# Binding a helical surface of a Shuttleworthia HD domain protein

The binder covers a mostly helical surface of the target, an HD domain protein from Shuttleworthia, where leucine, methionine and phenylalanine side chains lie among charged residues.

Target sequence: MVAANVDSGRGESMTDLELVKAAEAYARRCHAGQTDKCGVPYIEHPRTVASLLRDPKEKCVAWLHDTVEDSSATVEDIRSIFGDEIADAVELLTHDKSMPYLDYIKRLAVNPLARRTKMADLFHNMDESRFEGREIPERLVWKRANCYLPAFDYLEQVGREEGEKERFYERDEREVEIHLTRHDKRTGTSEKGSREGEG

Starting minibinder, 82 residues: MVEEIIKFFSKYLGDPRKFVSFREVYSALEKMKDEGIIDSPLMKEILRFYVVVYLEKRRGLTAKEFIELLSEFLKEKEEEEK

Predicted starting complex, target first:
Amino acid sequence: MVAANVDSGRGESMTDLELVKAAEAYARRCHAGQTDKCGVPYIEHPRTVASLLRDPKEKCVAWLHDTVEDSSATVEDIRSIFGDEIADAVELLTHDKSMPYLDYIKRLAVNPLARRTKMADLFHNMDESRFEGREIPERLVWKRANCYLPAFDYLEQVGREEGEKERFYERDEREVEIHLTRHDKRTGTSEKGSREGEG
Amino acid sequence: MVEEIIKFFSKYLGDPRKFVSFREVYSALEKMKDEGIIDSPLMKEILRFYVVVYLEKRRGLTAKEFIELLSEFLKEKEEEEK
């Protein structure tokens, strides 16, 4: 028995659990009849991703994260059933193919719900054991090296910077990767972008 | 067995105060698997452990924290399999 199994129940309600069950049911309808490249029912992917997360909202997003990308569901369908917070995360997790993969990762990283769900998703996508000793497809080897590992690195750094900032007042290291993606549209105060020092 | 894995991580990760990354854990485990120290199922279990613990913490894990938690995880796993 580990402490993780004794989550207090203080933070959860029957509404949260009902929402997770509704997300599962919805995802099962959306993915009905779909299989992955190994012939496994596609629903096993969101189920596995959800199993890595304890928070009910994160579990909901995990169940739903590919419904817009891989089925006829829309972000507005998700919003009408599950609310703005969950729908916004699912929207961020839906990859607009015109966007380079690492830019997509950087965009979702600012949303903690999407970020943490994506980290669980990336782990499952990198799991070679699902090939059960068979040769790993060359495309997956390439994606792991060029997409999944760099994405995980980036998402980990965002999480660490948020925690380190509270403990160590770190400012400069956090901004390096983000500004390379797009121009900073904030009010143009130069204090953050050009100054080393106090916060 | 647990001791051998822990010694490998202690050497591989270096400074116990630095944050560990998924990539570093993954790379260490690949080397251990290539050397026959662990098999693929155990590699998956340790990677899963890292991800679950990381997702429960806000600020990530230092090498010291990861190694201590992993040691306890692996010892509990050994006892449950007896």

The target's nonpolar patch includes L52, M119, F123, M126, L149 and F152, and the binder meets it with helices 2 and 3. All structures and binding outcomes here are computer predictions, judged by a model's rating of the interface rather than measured.

Each design is made from, and compared with, the best so far, called the reference. Residues belong to the binder unless marked as the target's.

## Helices 2 and 3 against the nonpolar patch

What does R48→K do in helix 3?

Prediction: The mutation is predicted to be neutral, and the reference stays. Lysine, also long and positive, lies against target L52 and F123 as arginine does. The binder shifts, and R58 gains a salt bridge to target D55.

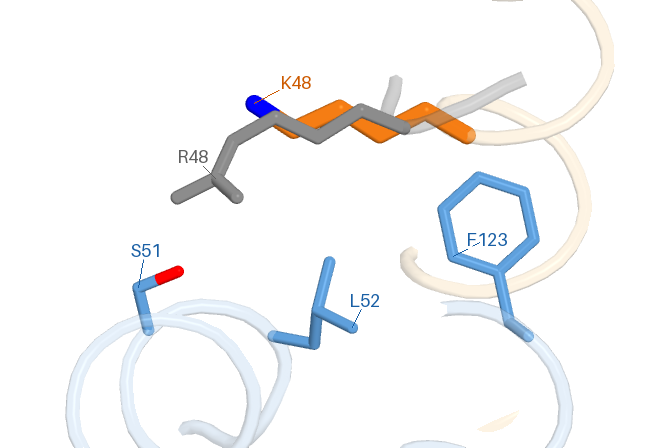
R48→K beside target S51, L52 and F123, with the old side chain gray, the new one orange and target residues blue. Dashes in these pictures mark polar contacts in a single prediction; the text goes by what most predictions agree on, which may be fewer bonds.

How do L47→A, Y54→R and L55→M fare together in helix 3?

Prediction: Computed binding goes down sharply. A47 and M55 keep their target partners, but position 54 loses its packing on target M119. The arginine pairs with target E156 while sitting near target R160. Lost packing and repulsion may contribute, though no mutation is isolated.

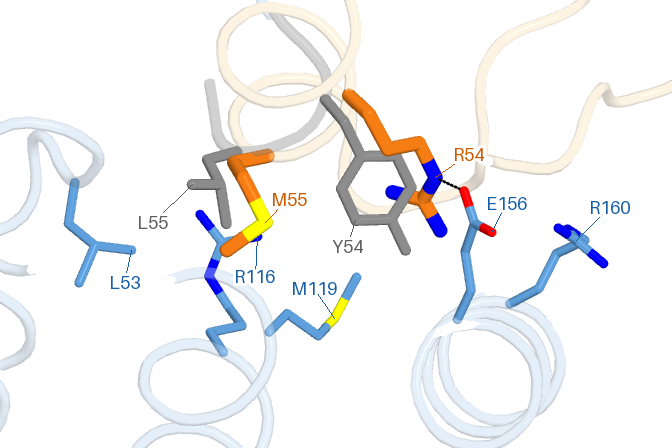
L55→M and Y54→R with target L53, R116, M119, E156 and R160, the old binder overlaid on the new pose.

What follows from R23→W in helix 2?

Prediction: It is predicted to be strongly deleterious. The salt bridge to target D153 disappears, and tryptophan settles against target L52 and F123 as the binder moves. The large ring may favor nonpolar surface at the expense of the original fit.

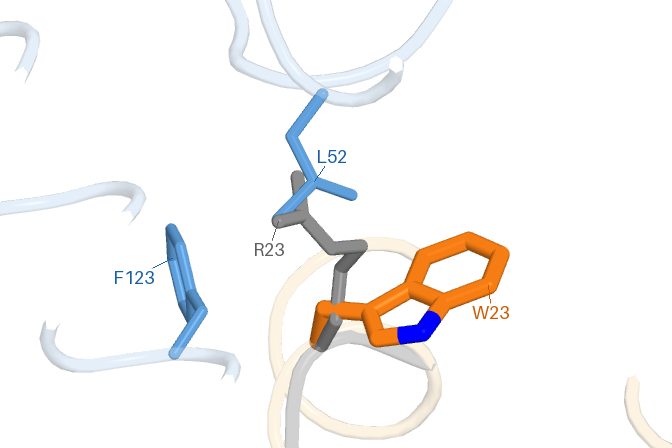
R23→W with target L52 and F123, the old binder overlaid on the new pose.

How does L55→R in helix 3 compare?

Prediction: The design is inferior by the score. Leucine rests on target R116 and M119, whereas arginine only grazes target R144 in a shifted pose. A positive charge probably fits poorly beside target R116.

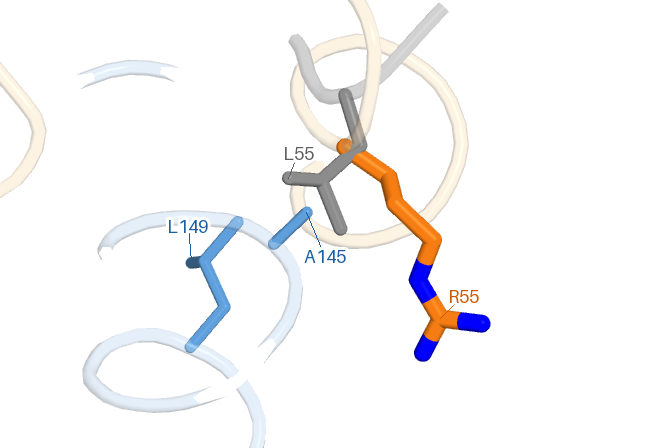
L55→R with target A145 and L149, the old binder overlaid on the new pose.

What happens with K44→N in helix 3?

Prediction: Computed binding goes up, and this design becomes the reference. Lysine's salt bridge to target D127 and hydrogen bond to target S129 give way to a hydrogen bond with target D127. These contacts alone do not explain the gain; the accompanying shift may seat the binder better.

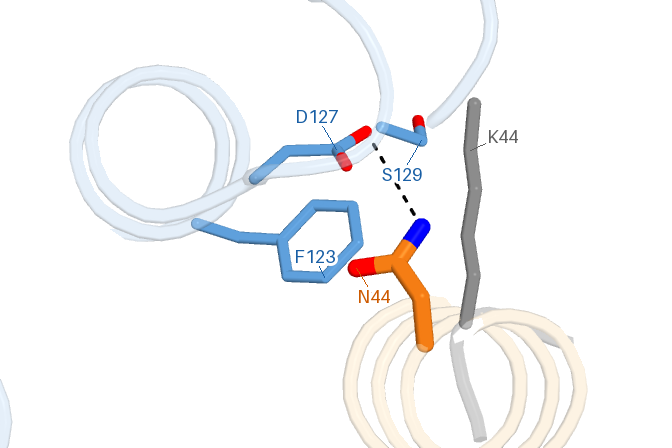
K44→N beside target F123, D127 and S129.

## The end of helix 3 and the start of helix 2

What does L55→R do with N44 in place?

Prediction: It is predicted to impair binding severely. Here leucine nestles against target L53 and R116, with a backbone hydrogen bond to the latter. Arginine ends up at target V141 instead, again suggesting that the original site disfavors its charge.

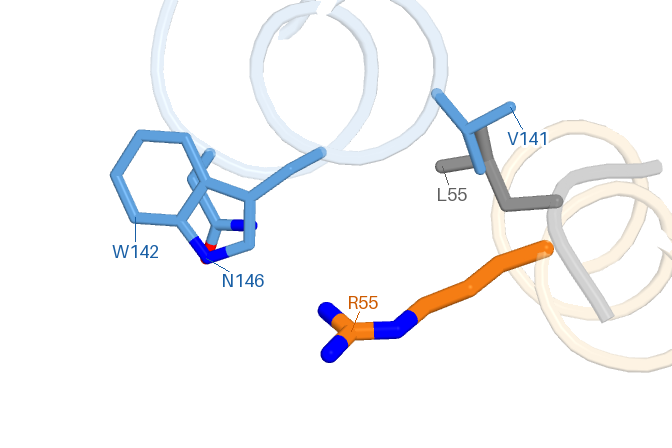
L55→R with target V141, W142 and N146, the old binder overlaid on the new pose.

What comes of combining F22→Q, Y50→L and R58→H?

Prediction: The design is far inferior by the score. In helix 2, F22 contacts target F123, M126, L149 and F152, of which glutamine keeps only F152. In helix 3, leucine cannot supply tyrosine's hydrogen bond to target E156. Loop residue 58 loses its salt bridges to target D55 and E58. Any of these losses could contribute.

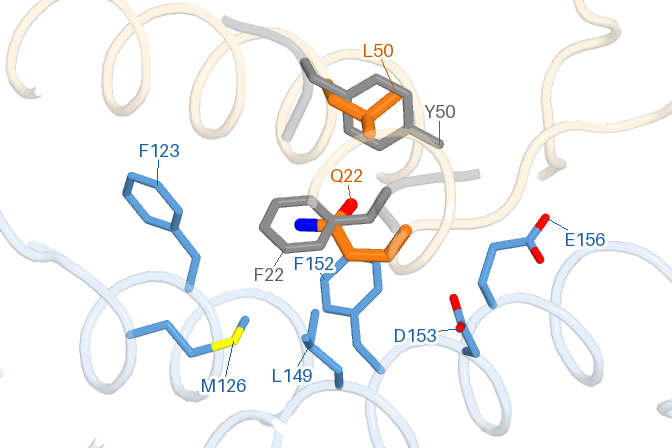
F22→Q and Y50→L among target F123, M126, L149, F152, D153 and E156.

How does L55→P fare?

Prediction: Computed binding goes down steeply. The binder adopts a different pose, with proline at target V141, away from target L53 and R116. Proline lacks a backbone amide hydrogen and may distort helix 3.

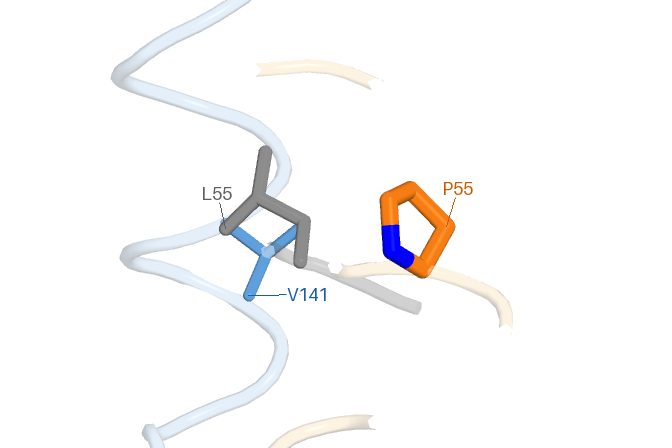
L55→P with target V141, the old binder overlaid on the new pose.

What is the effect of S21→H, F22→K and L47→V?

Prediction: Together they are predicted to be highly deleterious. In the reference, loop residue S21 brushes target E156 and R160, while F22 and L47 cover the nonpolar patch. The variant cannot be placed reliably, so its contacts are unknown. The cost of burying lysine at position 22 is one plausible cause.

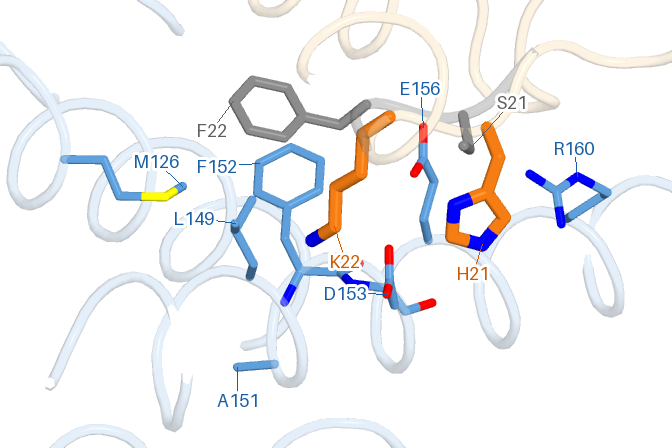
F22→K and S21→H overlaid on the earlier pose, with target residues including M126, L149, F152, E156 and R160.

What if helix 3 carries Y54→L, L55→E and E56→R?

Prediction: This combination is predicted to impair binding greatly. In a different pose, position 54 leaves target M119 and E156 for target E128, and position 55 moves to target V141. The charge reversal at 56 removes the salt bridge to target R54. Their separate effects cannot be told apart.

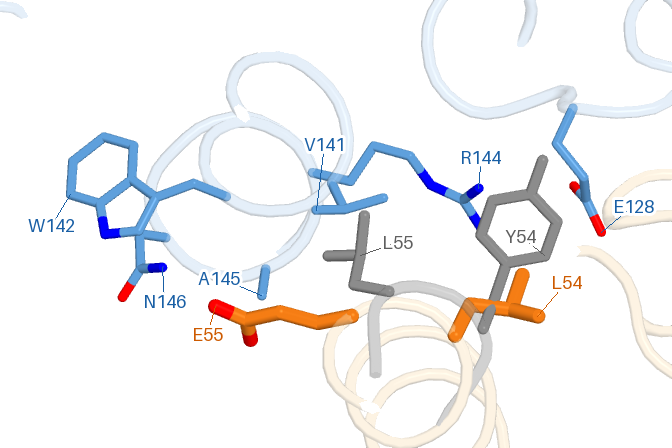
L55→E and Y54→L with target residues including E128, V141 and R144, the old binder overlaid on the new pose.

What does R23→A do?

Prediction: Computed binding goes down. Arginine lies along target L149 and forms a salt bridge with target D153, while alanine makes no lasting contact. It is presumably too short to replace that packing, and it offers no complementary charge.

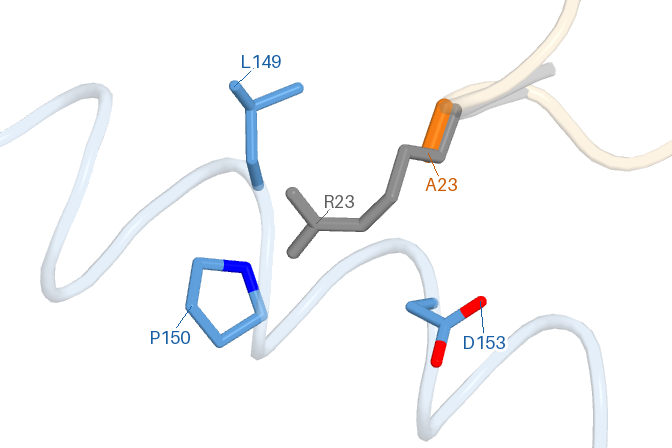
R23→A beside target L149, P150 and D153.

How does F22→Q fare alone?

Prediction: It is far inferior by the score. The backbone hydrogen bond to target E156 and contact with target F152 survive, but packing on target F123, M126 and L149 is lost. A polar amide seems a poor substitute for the ring, and this mutation could by itself account for a large drop in the earlier combination.

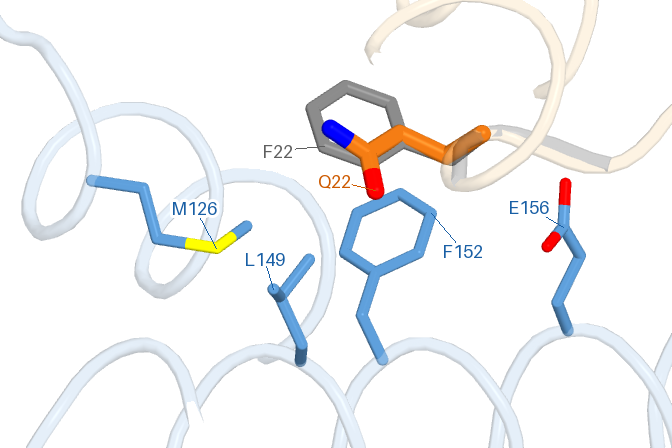
F22→Q with target M126, L149, F152 and E156, the old binder overlaid on the new pose.

## The loop after helix 3 and the helical faces

What happens with R58→G, G60→S and F73→Y?

Prediction: The set is predicted to improve binding, and it joins N44 in the new reference. In the loop, glycine gives up salt bridges to target D55 and E58 but removes a positive charge near target R116. S60 adds a hydrogen bond to target R160, where glycine has no stable contact. Position 73, in helix 4, engages the target neither before nor after. Relieved repulsion or the new bond may help, but no single mutation can be credited.

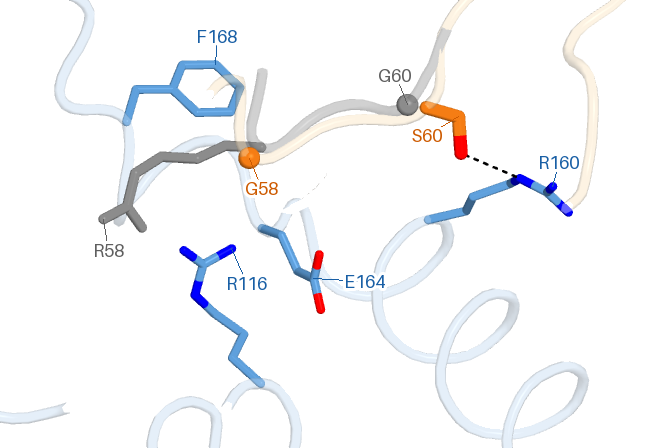
R58→G and G60→S with target R116, R160, E164 and F168, the old binder overlaid on the new pose.

How do F22→V, P41→S and K57→Y compare?

Prediction: Computed binding goes down by a wide margin. Valine still touches target F152 but loses target M126 and L149. In helix 3, S41 only skims target S129, and position 57 has no persistent partner. Valine's shorter reach is a likely cause, although it is not tested alone.

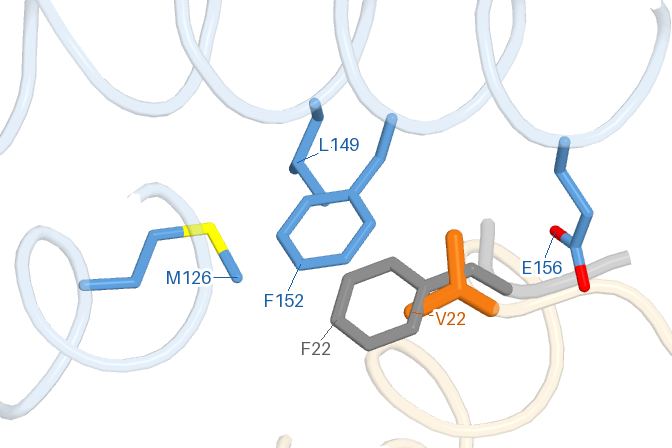
F22→V among target M126, L149, F152 and E156.

What does L47→A do by itself?

Prediction: Computed binding is about unchanged, so L47 stays. Alanine still meets target F123, suggesting that bulk is dispensable here. R23 also loses its salt bridge to target D153, so that pair may not be essential in this reference.

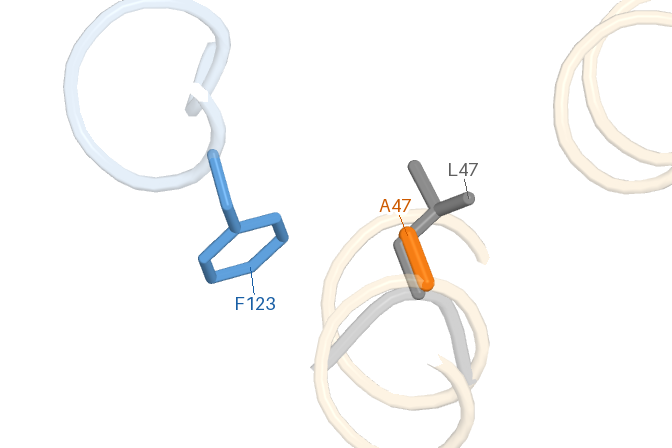
L47→A beside target F123.

What follows from N44→D, L47→V and E56→K in helix 3?

Prediction: They are predicted to be strongly deleterious. Position 44, only lightly engaged before, now pairs with target R144 but approaches the like charge of target E128. V47 loses target F123, and K56 trades the salt bridge to target R54 for backbone hydrogen bonds and packing on target L52. As the binder shifts, Y26 parts from target R144 and K33 from target E128. The loss may be spread across these changes.

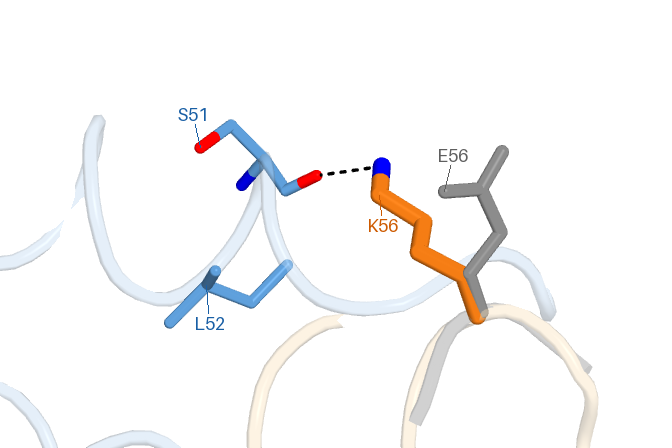
E56→K with target S51 and L52, the old binder overlaid on the new pose.

What is the effect of V52→K in helix 3?

Prediction: The design is about level by the score, and the reference stays. Valine scarcely reaches target L52, while lysine hydrogen-bonds to the backbone of target S51. Such a bond may gain little because it replaces bonds to water.

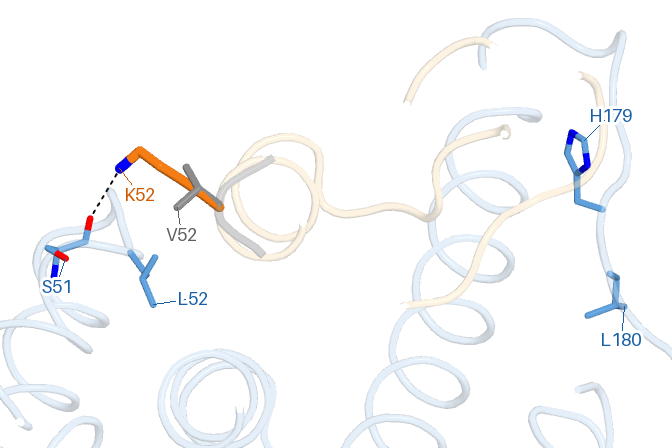
V52→K beside target S51, L52, H179 and L180.

## The whole interface

The best design carries K44→N, R58→G, G60→S and F73→Y. Its computed binding is far above that of the start, and its interface is modelled with confidence.

Final sequence: MVEEIIKFFSKYLGDPRKFVSFREVYSALEKMKDEGIIDSPLMNEILRFYVVVYLEKGRSLTAKEFIELLSEYLKEKEEEEK

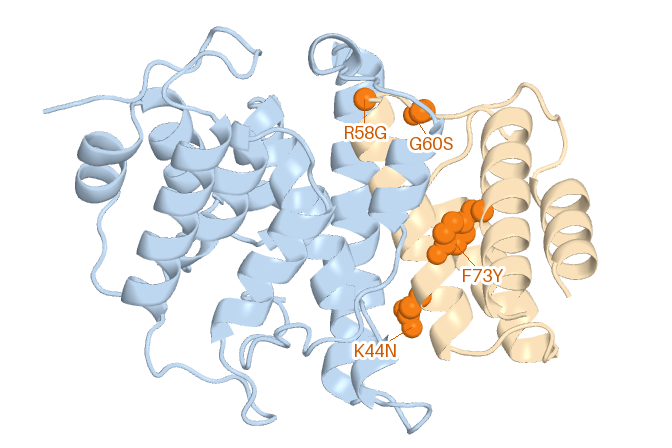
The final complex, with the target pale blue, the binder pale orange and side chains that differ from the start as orange spheres.

The predictions favor a binder with phenylalanine at 22, spanning target M126, L149 and F152, and leucine at 55, against target L53 and R116. They also favor arginine at 23, facing target D153, over alanine or tryptophan. Single mutations support all three choices.

Evidence from combinations is less direct, but favors keeping Y54 on target M119, Y50 bonded to target E156, and an acidic residue at 56 opposite target R54. V51, Y26 and K33 add contacts but are untested. At the edges, the predictions prefer asparagine to lysine at 44, and favor G58, S60 and Y73 as a set. Alanine at 47 and lysine at 48 or 52 are tolerated.

The predictions argue against polar or smaller side chains at 22, charge or proline at 55, and, more tentatively, a positive charge at 56.